The target is a ricin B lectin domain-containing protein from Orbiliaceae, possibly a single domain of it.

Target sequence: MSLESGRYFIRSKSTHYVLGRHYVEDRSLLPKKILGLSQTAGPPHWIIEKTSDGTYRMMVQGTYTGVIGDKLYAFLLPEPAPVEWILKAHPEHGENIYSIETKSGEGWTVEDQPESQINIHPAQDAPNQLFELVETTTWD

Starting nanobody, numbered sequentially along the chain: QLQLVESGGGLVQAGGSMRLSCAASRNIDKYILGWHRQAPGKQRELVAKIVSDFISYADSVKGRFTISRDNTKNTVYLQMNSLKVEDTAVYYCAARYQGSKYDYWGQGTQVTVSS

Predicted starting complex, target first:
Amino acid sequence: MSLESGRYFIRSKSTHYVLGRHYVEDRSLLPKKILGLSQTAGPPHWIIEKTSDGTYRMMVQGTYTGVIGDKLYAFLLPEPAPVEWILKAHPEHGENIYSIETKSGEGWTVEDQPESQINIHPAQDAPNQLFELVETTTWD
Amino acid sequence: QLQLVESGGGLVQAGGSMRLSCAASRNIDKYILGWHRQAPGKQRELVAKIVSDFISYADSVKGRFTISRDNTKNTVYLQMNSLKVEDTAVYYCAARYQGSKYDYWGQGTQVTVSS
Repeated sequence: MSLESGRYFIRSKSTHYVLGRHYVEDRSLLPKKILGLSQTAGPPHWIIEKTSDGTYRMMVQGTYTGVIGDKLYAFLLPEPAPVEWILKAHPEHGENIYSIETKSGEGWTVEDQPESQINIHPAQDAPNQLFELVETTTWD
Repeated sequence: QLQLVESGGGLVQAGGSMRLSCAASRNIDKYILGWHRQAPGKQRELVAKIVSDFISYADSVKGRFTISRDNTKNTVYLQMNSLKVEDTAVYYCAARYQGSKYDYWGQGTQVTVSS
């Protein structure tokens, strides 16, 4: 099952945290952390774009995502190059449930403590590596 | 075809409350649902949105407005509290079946907040 390109909310299946950038960030162009947010005034919107190779670019607030030091970041500058993510459907765990992985088999991994940065750890289909991707509108 | 009909608009004093309703002609379970408004001379703006159990609000209405739905009545609500003159607008109900690109719109209901 292939995810369509579109606008999405992303939520951890295990913790129900909504994934996004912190609502209070410095104004620098340094990479921004992607966190598991336990409370938000409104859920962050992700733009998910399928590439011709069947991988995905994952954007939040106009920034593509990638990996630094086993952590998930949003990049405001063209370097480091963003990751082209692999989205694997897990229908046995529910409708719209996916793992989000590097080509080397490492996956987005949420921590129990709220406001913690998303880790990039070996993909093992663990509950904290499963995410609900909910398509939304561009009304805002 | 989904039809949407708004009701509950009218005149209200600043600081007052009002509840808008949007009756849908069919089951709304898998629809993205929203309220928009358009003040005279301004572009239409999103006020509140429900996607599954995600709810979001425009900054200008957070803490004052509440969107909800009752799937057994195929109805979407907008509870508006602490109304301000700048909330004066035509309010529109909108719906999109999840995964589609087509939006259904109601005809709108006028809300006028007097000082």

All structures and changes in binding here are predictions, not measurements.

The first candidate puts D53W and D103V into the starting nanobody and is predicted to bind far more weakly. In the start, D53 of CDR2 forms a salt bridge with the target's R11, and D103 of CDR3 hydrogen-bonds to the target's W139. Neither replacement has a carboxylate, a plausible cause, although the candidate cannot be placed reliably on the target. The start remains the template, the best design so far.

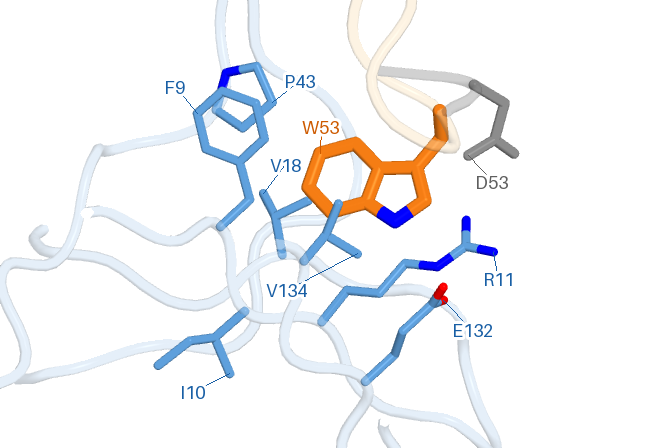
D53W is shown near target F9, R11 and V134, with the old side chain gray, the new one orange and target residues blue. Here and below, any dashes link polar atoms that lie close in one sampled model; the description keeps to bonds found in a majority of the models.

K49V with S52K, both in CDR2, gives a predicted gain. Valine still rests against target W139 but gives up the lysine's hydrogen bond to target T136 and salt bridge to target D140. At position 52, serine only grazes target V134, whereas lysine lies against it and pairs with target E132. The binder's framework also gains contacts, L46 with target T138 and W105 with target W139. The new charge pair may outweigh the lost bonds, but neither mutation is tested alone. Both enter the template.

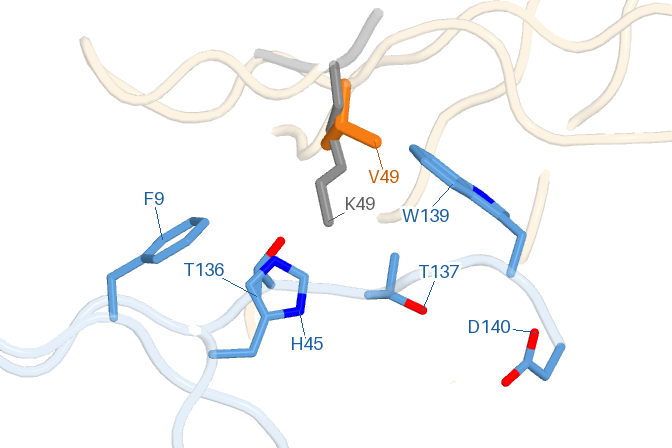
K49V is shown with target T136, W139 and D140.

A94L and A95W in CDR3 are predicted to destabilize the complex severely. In the template, A94 sits against target W139 and A95 scarcely reaches it. The candidate has no dependable pose, and one reading is that larger side chains crowd the space around the indole or distort the base of the loop.

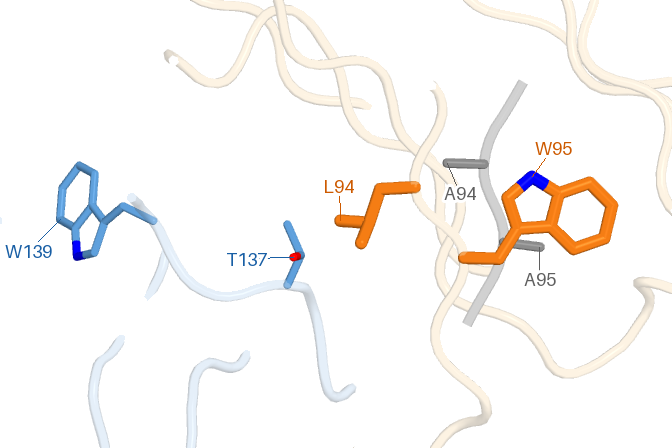
A94L and A95W appear beside target T137 and W139.

Pairing I32W in CDR1 with V51I in CDR2 brings a large predicted loss. The template's I32 contacts target T136, T137 and W139, while its V51 meets target F9 and V134. Both mutations add bulk to surfaces already in contact, so overpacking is possible, but the modelled complex is too uncertain to confirm it.

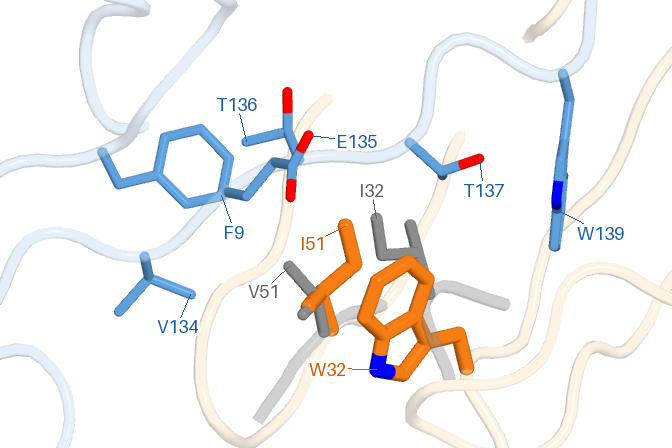
I32W and V51I are drawn with target F9, V134, T136 and W139.

K30W in CDR1, together with D103W, is predicted to diminish binding sharply. The binder's K30 trades a salt bridge with target E95 for tryptophan packing against target E95, N96, E132 and V134. The tryptophan at 103 leaves target W139, and as the nanobody shifts, its I32 and H36 lose that ring too. New packing elsewhere seems a poor exchange for the charge pair and the enclosure of the indole.

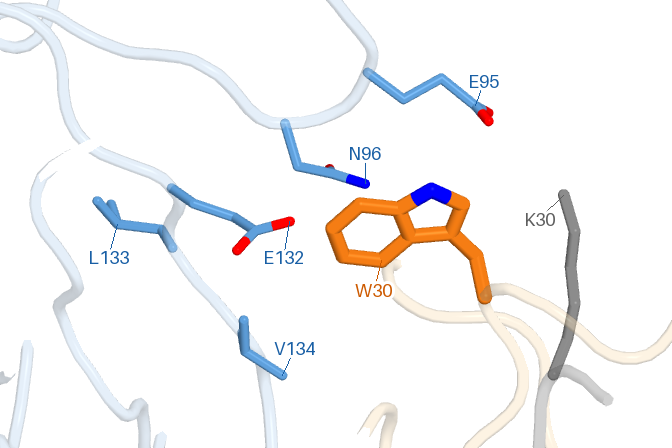
K30W is shown among target E95, N96, E132 and V134.

The candidate carrying F54L in CDR2 and Y97R in CDR3 is predicted to bind more tightly. Leucine keeps the phenylalanine's contacts with target F9, R11 and V134 but lets go of target V18 and P43. Neither side chain at 97 touches the target consistently. The contacts do not explain the gain, and both mutations join the template.

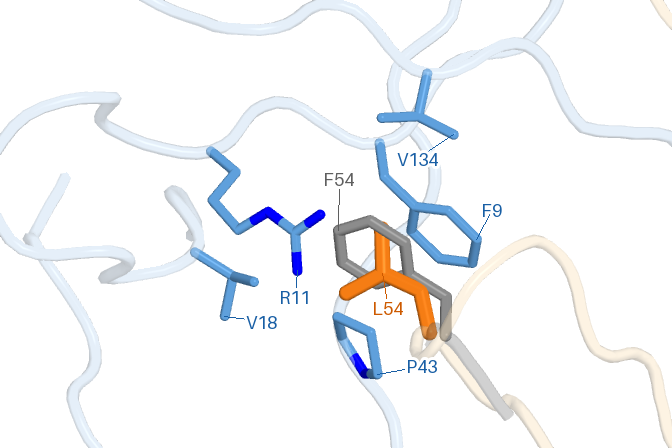
F54L is shown with target F9, R11, V18, P43 and V134.

R96L and D103L in CDR3 are predicted to be highly damaging. Both leucines touch target W139, but the hydrogen bond from the binder's R96 to target T137 disappears, and its W105 loses target W139. Surrounding an aromatic ring with more hydrophobic side chains may not make up for removing polar groups.

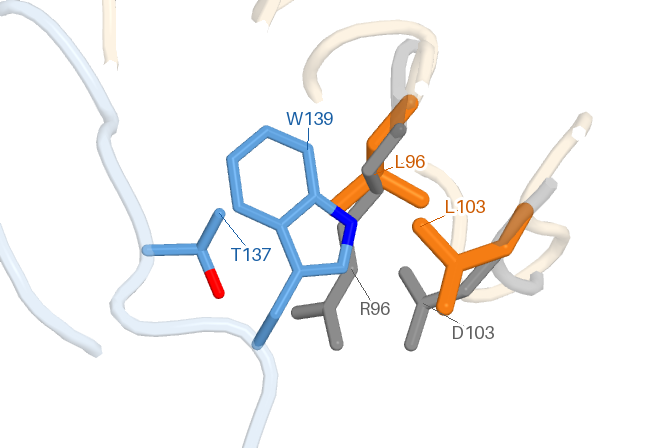
R96L and D103L appear next to target T137 and W139.

A95F with R96Y also yields a large predicted loss. The mutations enlarge an alanine at the edge of target W139 and replace the arginine that hydrogen-bonds to target T137. Two aromatic rings may fit poorly here, though no trustworthy pose emerges to show how.

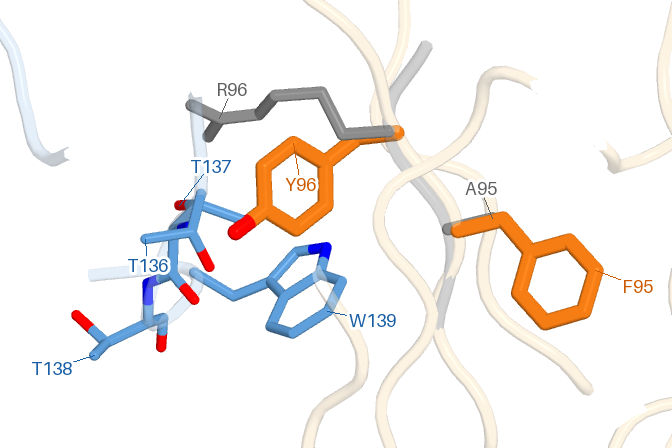
A95F and R96Y, laid onto the template's pose, are shown with target T136 through W139.

Y57F and A94S are predicted to weaken binding greatly. The binder's Y57 only brushes target A41, and phenylalanine makes no lasting contact. Serine at 94 still touches target W139, but the binder's R96 moves its hydrogen bond from target T137 to T138, and its I32 and L46 each lose contact with one of those threonines. A hydroxyl beside the indole may unsettle the site, though Y57F could contribute.

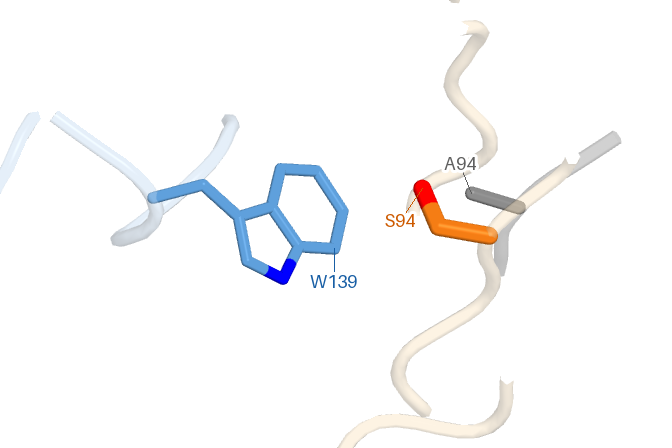
A94S is shown beside target W139.

D53Y combined with L54F is predicted to bind more weakly. Tyrosine lies against target R11 but cannot reproduce the aspartate's salt bridge, while phenylalanine regains target P43. The added packing apparently fails to repay the lost charge pair, and the return to phenylalanine may carry its own cost.

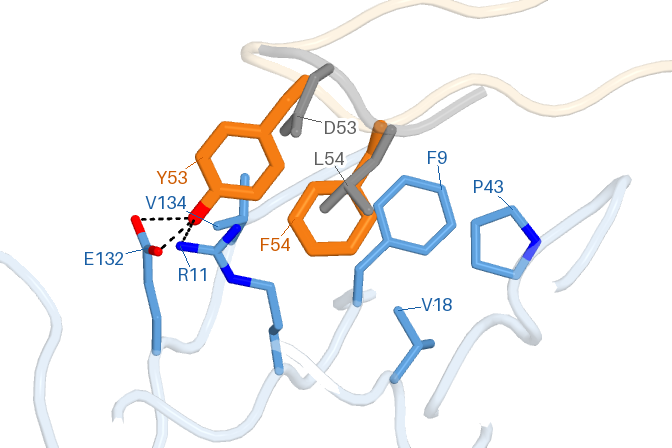
D53Y and L54F are drawn with target F9, R11, P43 and V134.

K52D and L54D are predicted to destabilize the complex strongly. The template's K52 pairs with target E132, and its L54 covers target F9, R11 and V134. The candidate's placement is unresolved, but chemistry suggests that one aspartate would repel the glutamate and the other would put a charge against largely nonpolar surface.

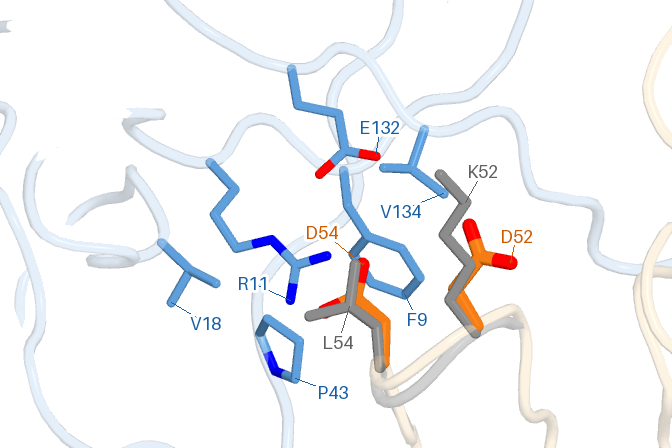
K52D and L54D, overlaid on the template's pose, appear with target F9, R11, E132 and V134.

V49K and I55Q in CDR2 are predicted to boost binding. Where valine only contacts target W139, the restored lysine also hydrogen-bonds to target H45, T136 and the backbone of T137. The binder's D103 recovers its hydrogen bond to target W139, and its L54 reaches target P43. Position 55 stays at the fringe, near target G42 and P43. The polar network is a likely contributor, which would suggest that the earlier predicted gain with K49V owes more to S52K, but no candidate separates these effects. Both mutations pass into the template.

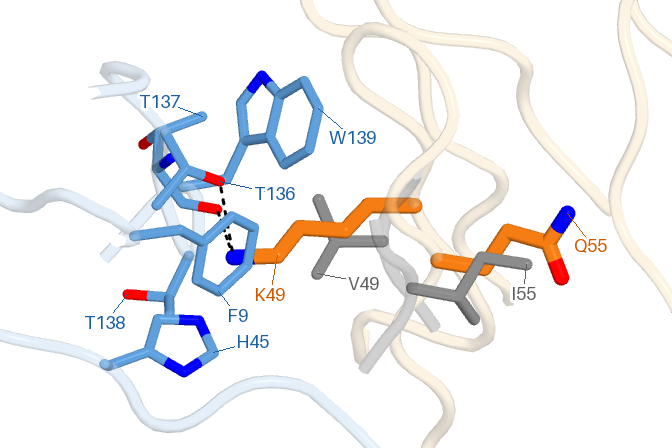
V49K and I55Q are shown with target H45, T136, T137 and W139.

With L54T and D103Y, the nanobody is predicted to bind far more weakly. Threonine offers less nonpolar surface than leucine to target F9, P43 and V134, and tyrosine removes the carboxylate that hydrogen-bonds to target W139. Either could matter, but without a reliable structure this remains inference.

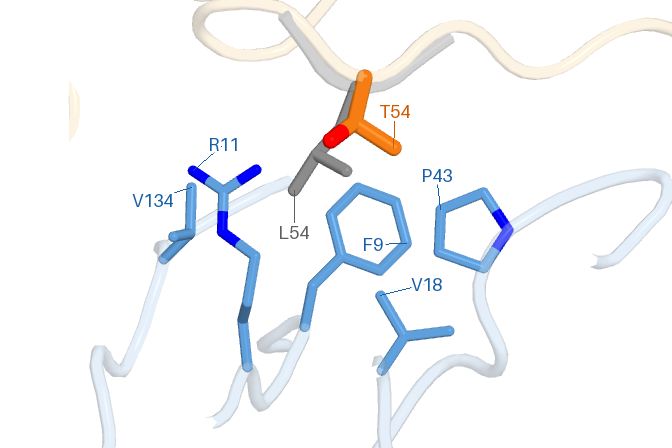
L54T, superimposed on the template's pose, is shown with target F9, R11, P43 and V134.

A95I plus R96H produces a steep predicted loss. Isoleucine, like alanine, hardly meets target W139, and histidine touches target T137 and W139 without the arginine's hydrogen bond. The binder's L54 loses target P43, its W105 loses target W139, and its K49 comes close to the like-charged target R7. The disturbance thus appears to spread beyond the mutated loop.

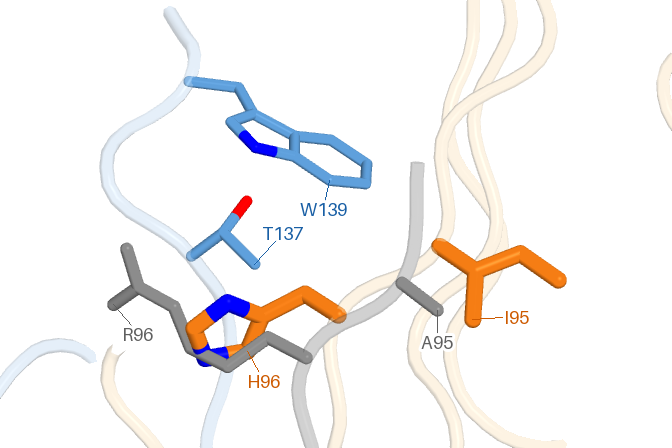
A95I and R96H are drawn near target T137 and W139.

L54F, paired with Q98R in CDR3, is predicted to be very damaging. Phenylalanine touches the same target residues as leucine. Arginine drops the glutamine's hydrogen bond to the backbone of target E135, and the binder's K30 loses its salt bridge with target E95. These polar losses may explain the result, though a cost from phenylalanine is not excluded.

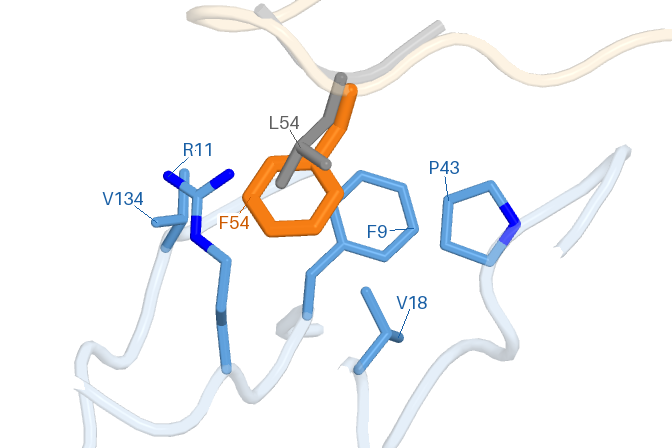
L54F appears with target F9, R11, P43 and V134.

The best design overall is the template formed by V49K and I55Q. Since position 49 is lysine again, it differs from the start by S52K, F54L, I55Q and Y97R. It is predicted to bind far more tightly than the start, with a confidently modelled interface.

Final nanobody: QLQLVESGGGLVQAGGSMRLSCAASRNIDKYILGWHRQAPGKQRELVAKIVKDLQSYADSVKGRFTISRDNTKNTVYLQMNSLKVEDTAVYYCAARRQGSKYDYWGQGTQVTVSS

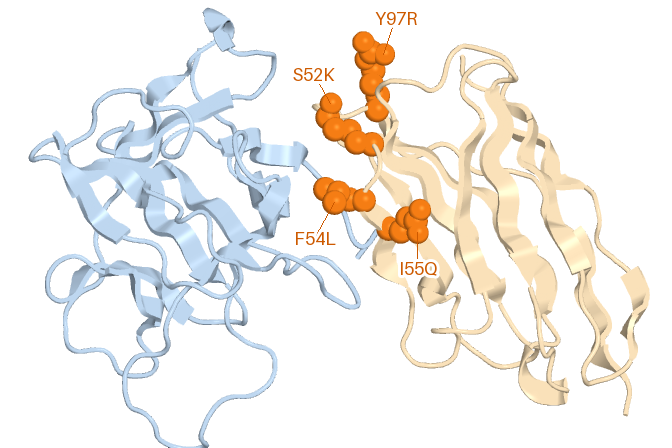
The whole final complex is shown with the target pale blue, the binder pale orange and side chains that differ from the start as orange spheres.

The predictions favor a binder that encloses target W139, using I32, H36, L46, K49, A94, D103 and W105. Along the neighboring target segment, E135 to T137, they favor hydrogen bonds from the binder's K49, R96, Q98 and G99 backbone. They also favor complementary charges, with the binder's K30, K52 and D53 facing target E95, E132 and R11 respectively. The patch around target F9 and V134 is best served by moderate hydrophobic side chains, the binder's V51 and L54.

Because the mutations come in pairs, the cautions about single positions are inferences. The predictions argue against added bulk at binder positions 32, 94 and 95, polar side chains at 54 and 94, and hydrophobic or aromatic replacements for the binder's K30, D53, R96 and D103. On this target, they favor keeping a salt bridge or hydrogen bond over trading it for a larger nonpolar surface.